Redesigning a three-helix minibinder against a fungal GAF domain

Target, a GAF domain-containing protein from Ascomycota: MNNNEQKHHADYVSFSTNADKKDTFDMMIMSYQALSADQDNWVCNLSNASSLIWHAYKSLNINVNWTGFYLANTPCTLLLGPFQGKVACQEIQFGKGVCGTAASAQQTQVVSDVNKFPGHIACDGETKSEIVVPIVSAEGKTLGVIDLDCLDFDAFNEIDKEYLEKLASEIVKSCRF
Starting binder, 65 residues: NVEQSTKDFLQQILDKLETGSMSPEDLMKLADLFEAAMRARGHADEDFLKQMAEVKKKIEEAAAQ

Predicted starting complex, target first:
Amino acid sequence: MNNNEQKHHADYVSFSTNADKKDTFDMMIMSYQALSADQDNWVCNLSNASSLIWHAYKSLNINVNWTGFYLANTPCTLLLGPFQGKVACQEIQFGKGVCGTAASAQQTQVVSDVNKFPGHIACDGETKSEIVVPIVSAEGKTLGVIDLDCLDFDAFNEIDKEYLEKLASEIVKSCRF
Amino acid sequence: NVEQSTKDFLQQILDKLETGSMSPEDLMKLADLFEAAMRARGHADEDFLKQMAEVKKKIEEAAAQ
């Protein structure tokens, strides 16, 4: 093997276009683990995580328009963190909208149609479905949320919930907030 | 610490290889990614590189099956 070729991190992370959902998400999780090993900076890790989520979902032909994080800023607010997509809401109150509800209830919100979610806050009017997974510390404090928006209805199900909750667990173990 | 993170990650690769739950091709990509990240941080000493070579050899052997 010729070692003269310069290789970059992006050269090693690729998602197969014909892999099933679980295989794609396994690759996403293990790529996060590799990149976050001995790295506890949340800006670094969540920037990579937002990119991993984006490309995993795009490889599955799931038409996400936003993947990213909001982080606890005060005891009652979330602040925009690393993401992929268009500019977004900067602050979200606990208990308000899908993200705020996930944060306050500490329960994943799987929303098949955002127009039917009471109190939905539309940062992008084209969003049709959304999943929000709370990131909760071992002590029971909300550290933030993982938020994914999709341009199609009913884009997220129990498989998405399972793997995004696993990613949230990995974030708790790897990041210092 | 670096030693524990290395052991934990490489063991996950070996577990996936043994169960066949992830292809040898994907596992090699993950091993290469991990090595690149550790080299960039200055954590790729001689013992680390020996562990990486041993794991990559096992992945290559499984791919040839």

The site on the target combined helical residues (H9, Y12, D26, M27, M30, S31, Q33, A34, L35) with loop residues (V13, S14, A37, D38, Q39). It was largely greasy, with methionines at its center, and had polar or charged spots at Q33, D26 and D38. The binder covered it with its first two helices and the loop between them. On helix 2, L30, L33 and F34 supplied most of the nonpolar contact; on helix 1, F9, Q12 and K16 faced the target's Q33, A34 and M30. All structures and binding verdicts here were computed, and none was tested by experiment. Each mutant was compared with the reference, meaning the best design up to that point.

The first mutant carried L33I/A37G, both on helix 2. L33 was the most connected residue of the binder, packing against the target's H9, Y12, V13, S31, A34 and L35, while A37 only grazed H9 and A34. The pair was predicted to behave as a compromised binder, and the reference stayed as it was. I33 kept only Y12, A34 and L35, and G37 touched nothing steadily. Binder D32 gained a salt bridge with the target's K7, which evidently did not compensate. Isoleucine's different branching probably filled the pocket less well, though the glycine may have contributed.

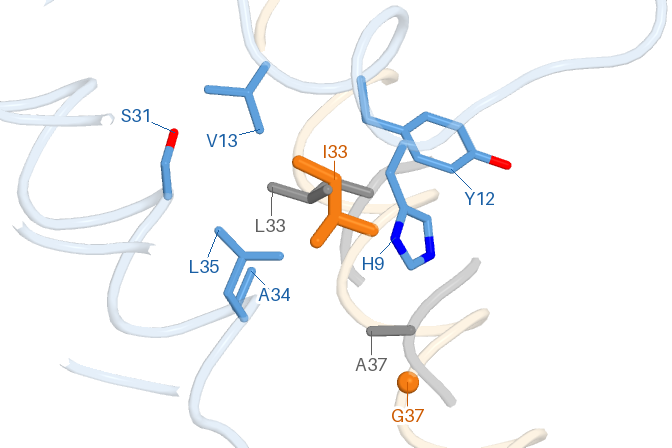
L33I/A37G, with the old side chains in gray, the new ones in orange and the target's H9, Y12, V13, S31, A34 and L35 in blue. The close-ups each come from a single predicted structure, whose polar contacts are dashed; the text goes by what most predictions agree on, which may be fewer bonds.

The next mutant was D32G/A36V, again on helix 2, where both original residues packed against the target's Y12. The pair was evaluated for its effect on binding, and the predicted call was neutral, so the reference was kept. Neither G32 nor V36 held a steady target contact. At the edge, binder H43 lost its hydrogen bond to the target's D38 while R41 gained one to that residue's backbone. The lost Y12 contacts may have been worth little, or the shift at D38 may have offset them.

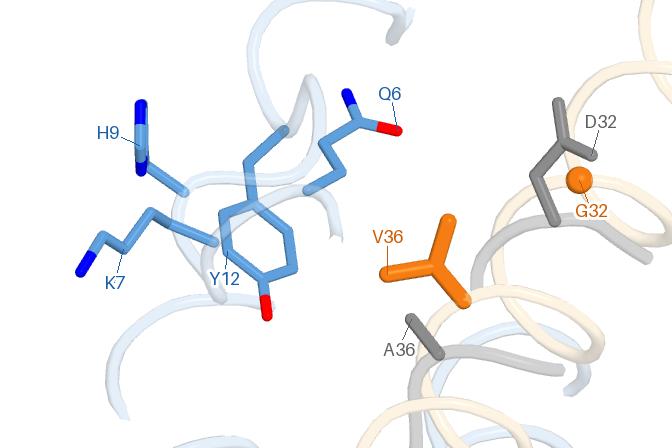
D32G/A36V beside the target's Q6, K7, H9 and Y12.

F9Y came next, alone, on helix 1. F9 packed against the target's Q33 and A34. The model suggested that this substitution left affinity higher than before, and F9Y was carried forward into the reference. Y9 kept both contacts, added packing on M30 and formed a hydrogen bond to the backbone of M30. Elsewhere, binder K16 gained a salt bridge with the target's D26, and R41 and H43 packed on D38. The likely reason is that tyrosine kept the aromatic ring and added a polar hydroxyl.

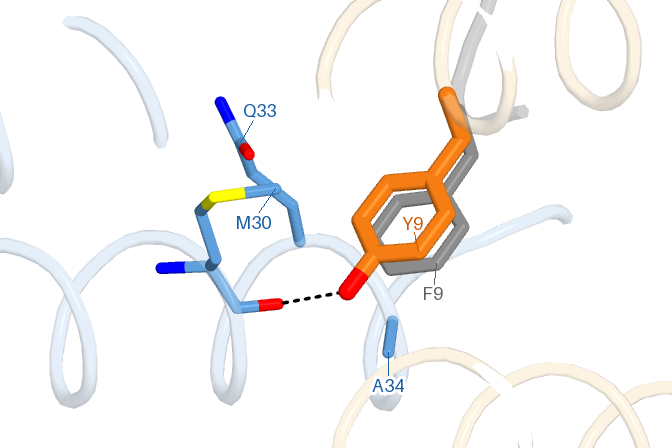
F9Y against the target's M30, Q33 and A34.

Q12N/A37Q joined a substitution on helix 1 to one on helix 2. Q12 hydrogen-bonded to the target's Q33, and A37 still made only slight contact with H9 and A34. This mutant was predicted to behave as a badly compromised binder, and the reference did not change. N12 kept the bond to Q33 and also packed on M30, while Q37 packed on L35. However, K16 lost its salt bridge with the target's D26, and H43 lost its packing on D38. The larger side chain at 37 may have disturbed a close fit, but the pair does not separate the two effects.

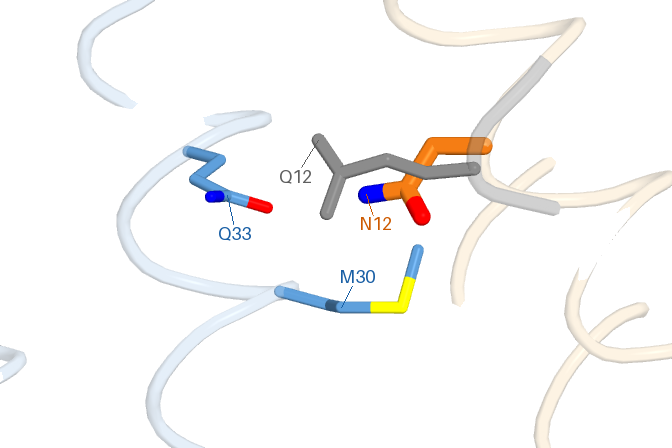
Q12N with the target's M30 and Q33.

V2P was tried alone near the start of helix 1, where V2 packed on the target's D38. Its predicted effect on binding was called neutral, and V2 was retained. P2 packed on D38 just as valine had. Both side chains are small and nonpolar, which may be all this position asks for.

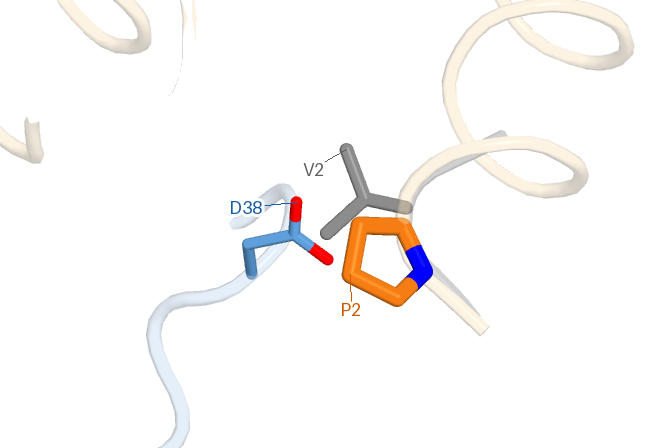
V2P at the target's D38.

L33D/M38E placed two acids on helix 2. L33 still sat among H9, Y12, V13, S31, A34 and L35 of the target, and M38 lightly touched A37. The model suggested that the pair left affinity far lower than before, and the reference stood. The binder could no longer be placed reliably on the target, so there were no new contacts to read. A charged group in L33's nonpolar surroundings is the likeliest problem, although M38E was never tested separately.

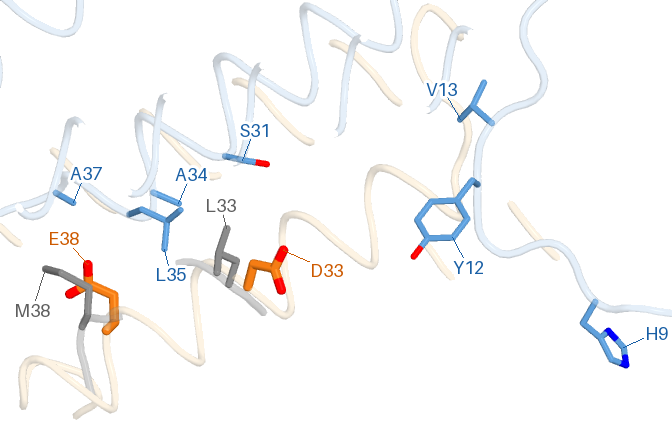
L33D/M38E, with the target's H9, Y12, V13, S31, A34, L35 and A37 drawn.

Q12K/K16R changed two helix 1 residues. Q12 hydrogen-bonded to the target's Q33; K16 packed on M30 and formed a salt bridge with the target's D26. The mutant was predicted to behave as an improved binder, and both substitutions entered the reference. K12 now packed on Q33, and R16 kept both of K16's contacts, despite lying near a like charge on the target's K166. Some outer contacts disappeared: M22 with the target's D26, and R41 and H43 with D38. Positive charge facing the target's D26 fits the result, but the contacts do not show which substitution helped.

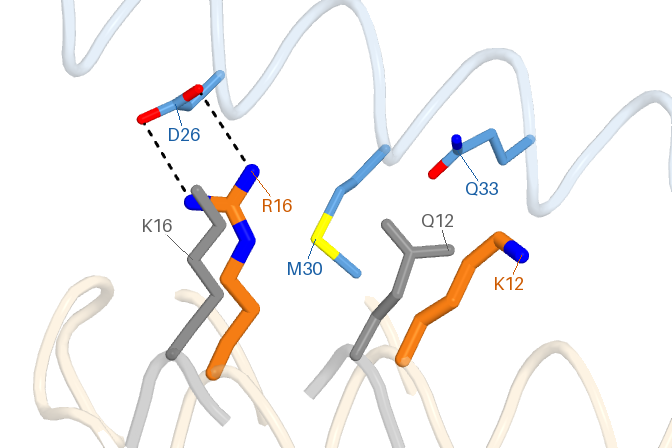
Q12K/K16R near the target's D26, M30 and Q33.

K12M/F34I followed. K12 packed on the target's Q33, and F34, on helix 2, packed on A34 and A37. The predicted call on binding was strongly unfavorable, and neither substitution was kept. The modelled complex lost its dependable arrangement, leaving no contacts to compare. Isoleucine gave up the flat aromatic ring at position 34, a plausible cause, but the loss of charge at position 12 was not tested on its own.

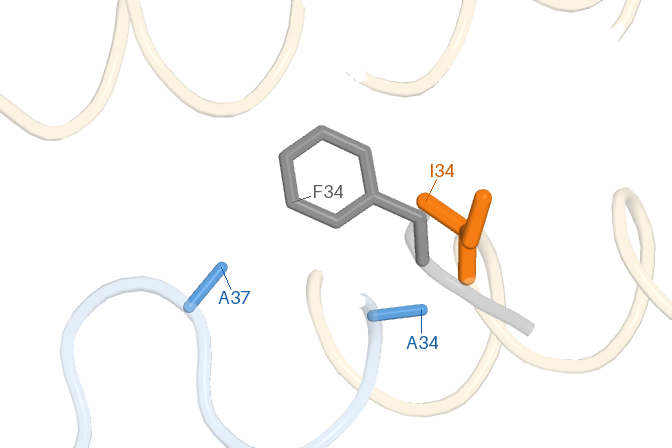
F34I with the target's A34 and A37.

L30F/L33I altered two neighboring leucines of helix 2. L30 packed on the target's M27, M30 and S31, and L33 on Y12, V13, S31, A34 and L35. The model suggested that this pair left affinity far lower than before, so both leucines stayed. Again no trustworthy placement emerged. The bulkier ring at 30 and the altered branching at 33 may both have spoiled a tight nonpolar fit, and their shares cannot be divided.

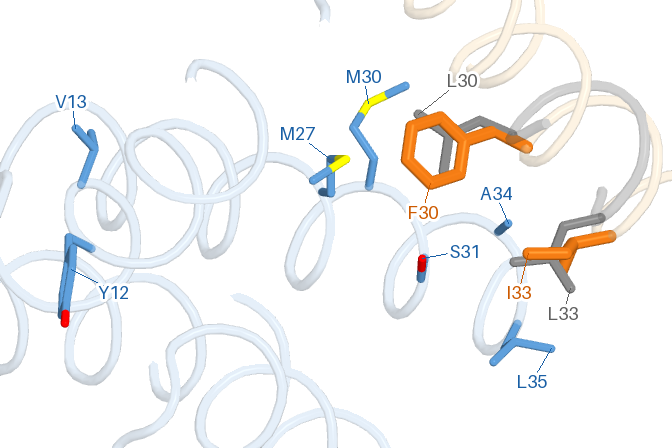
L30F/L33I among the target's Y12, V13, M27, M30, S31, A34 and L35.

I13V/A36Y paired a helix 1 residue that brushed the target's M30 with a helix 2 residue that packed on Y12. The mutant was predicted to behave as a binder equivalent to the reference, which was left alone. V13 still brushed M30, and Y36 still packed on Y12. The extra aromatic surface brought no new listed contact, in keeping with the flat result.

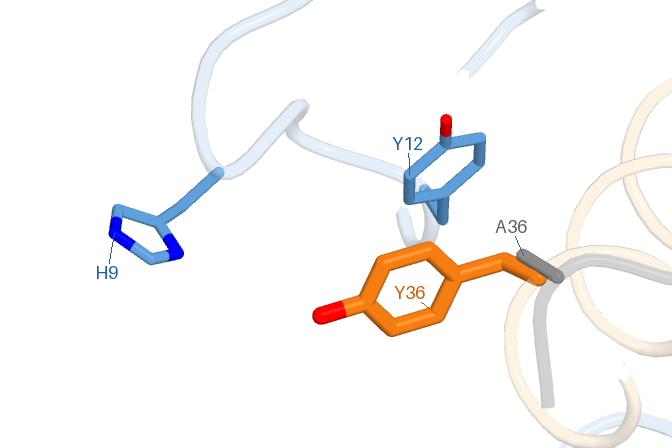
A36Y beside the target's H9 and Y12.

N1S/R41Y changed the binder's first residue and the far end of helix 2. N1 grazed the target's D38, while R41 hydrogen-bonded to the backbones of L35 and A37. The predicted call on binding was unfavorable, and the reference held. S1 lost its contact. Y41 kept the bond to L35's backbone and packed on Q39, but lost the one to A37. Binder S5 gained a hydrogen bond to A37's backbone, and M38 packed on D38. Tyrosine has no positive charge to offer beside acidic D38, which may explain the drop, though N1S came with it.

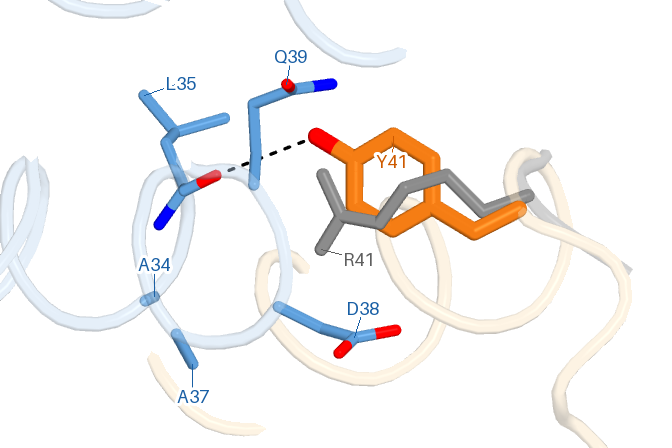
R41Y with the target's A34, L35, A37, D38 and Q39.

L30E/A36Q put two polar side chains on helix 2. L30 packed on the target's M27, M30 and S31, and A36 on Y12. The model suggested that the pair left affinity far lower than before, and it was dropped. The binder had no reliable position on the target. Glutamate's charge suits the methionines around position 30 poorly, a likely cause, but A36Q could also have contributed.

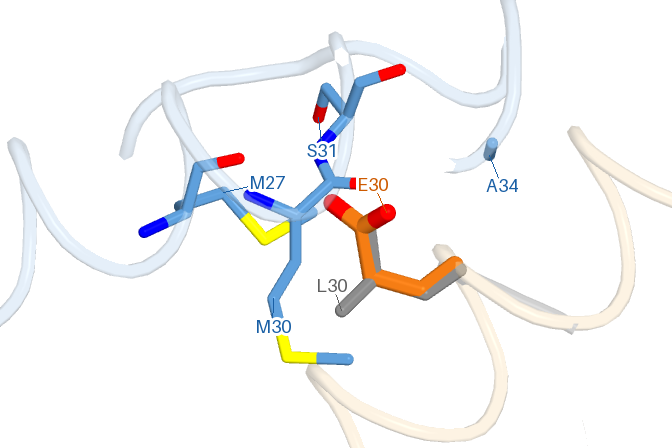
L30E laid onto the earlier design's pose, with the target's M27, M30, S31 and A34.

A37S/D47N combined a helix 2 position that grazed the target's H9, A34 and L35 with a helix 3 position that had no steady target contact. The mutant was predicted to behave as an improved binder, and both substitutions were carried forward. S37 still only grazed H9 and L35, and N47 remained clear of the target. Nearby, binder S5 packed on A37 and hydrogen-bonded to the backbone of D38, while A36 added packing on H9. These gains fit the result, but they do not reveal which substitution produced them.

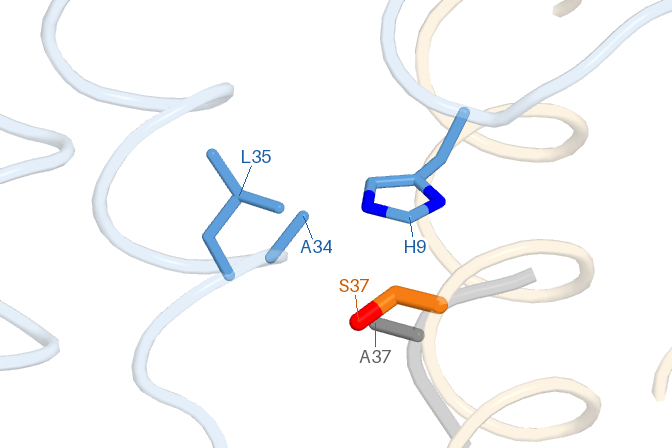
A37S near the target's H9, A34 and L35.

I13P stood alone in the middle of helix 1, where I13 lightly touched the target's M30. The predicted call was unfavorable, and I13 was retained. P13 made the same light contact, but Y9 lost its packing on M30. Proline commonly disrupts helices, so the harm probably came through the backbone rather than the side chain's own contact.

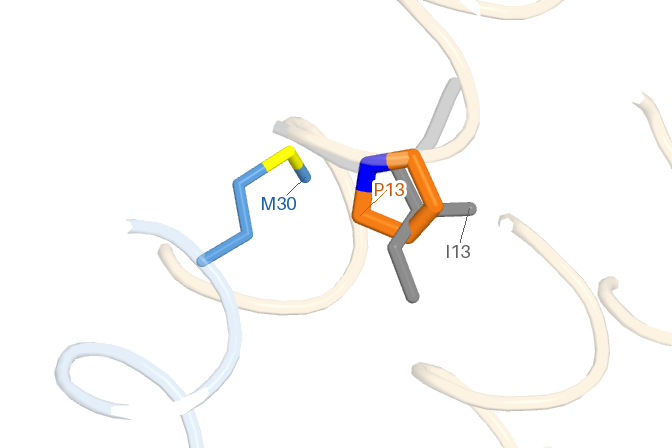
I13P at the target's M30.

Y9W/F34I changed one aromatic residue on each contacting helix. Y9 hydrogen-bonded to the backbone of the target's M30 and packed on M30, Q33 and A34; F34 packed on A34 and A37. The model suggested that the pair left affinity far lower than before, and both residues were kept. No dependable complex was modelled. Tryptophan's larger ring may not fit where tyrosine did, but F34I was present too, so the fault cannot be assigned.

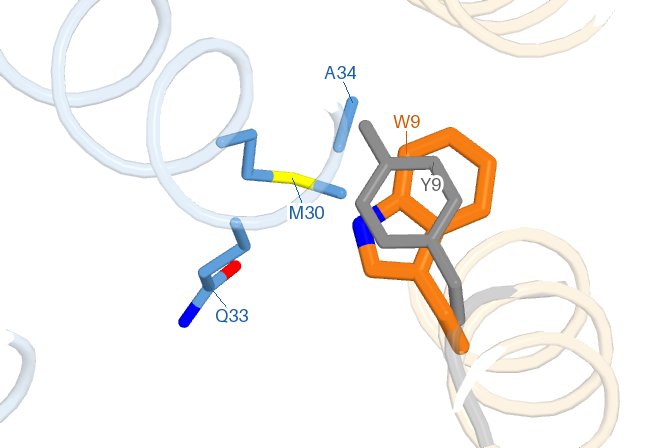
Y9W laid onto the earlier design's pose, with the target's M30, Q33 and A34.

S5L/D32Y replaced two polar residues. S5, on helix 1, packed on the target's A37 and D38 and hydrogen-bonded to D38's backbone; D32, on helix 2, packed on Y12. The mutant was predicted to behave as a compromised binder, and the reference was unchanged. L5 kept only the packing on D38, and Y32 still packed on Y12. There were new hydrogen bonds from K29 to S14, S37 to H9 and R41 to L35's backbone, but A36 lost Y12 and R41 lost D38's backbone. Leucine's side chain cannot hydrogen-bond as serine's did, a probable part of the loss.

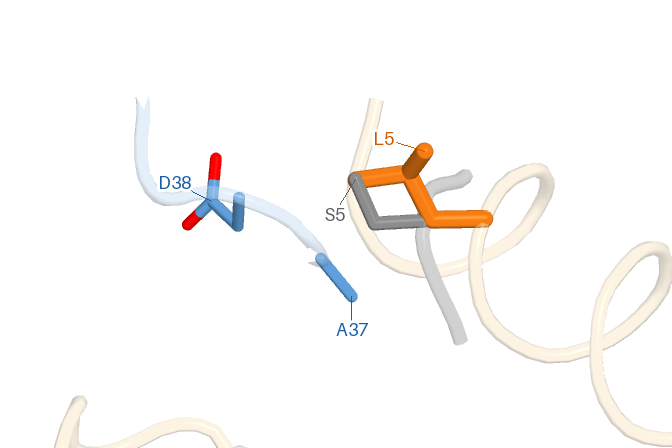
S5L beside the target's A37 and D38.

The overall best was therefore the design carrying F9Y, Q12K, K16R, A37S and D47N, predicted to bind far better than the starting binder.
Final binder: NVEQSTKDYLQKILDRLETGSMSPEDLMKLADLFEASMRARGHADENFLKQMAEVKKKIEEAAAQ

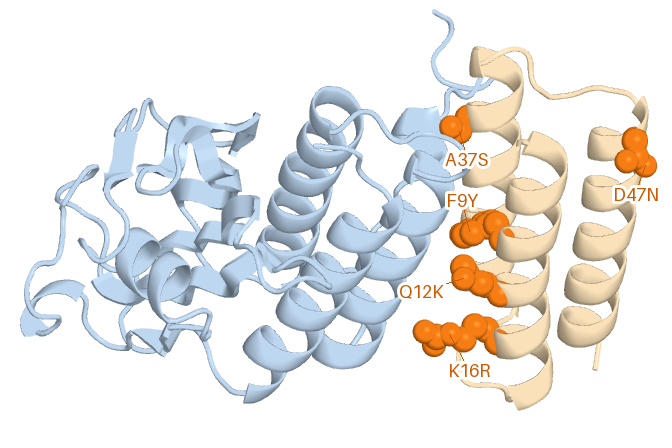
The whole final complex, with the target in pale blue, the binder in pale orange and the side chains that differ from the start as orange spheres.

For this target, the predictions favor a nonpolar core on helix 2. Leucine at 30 and 33 should face the target's methionines and the pocket from Y12 to L35, with phenylalanine at 34 over A34 and A37. Every replacement tried at these three positions fell in a losing mutant, acids and other nonpolar residues alike, though always with a partner. On helix 1, tyrosine at 9 has the clearest support, since F9Y was tested alone: an aromatic ring plus a polar group that reaches M30's backbone. Positive side chains at 12 and 16 are favored as a pair, with R16 answering the target's D26. Near D38, serine at 5 and arginine at 41 look worth keeping for their bonds to the target's backbone, with less certainty because their replacements came in pairs. Position 37 appears to want something small, with serine favored over glycine or glutamine, again only from paired changes. Positions 2 and 36 tolerated some nonpolar or aromatic changes, but proline inside helix 1 at 13 is best avoided, as are charges buried against the methionines.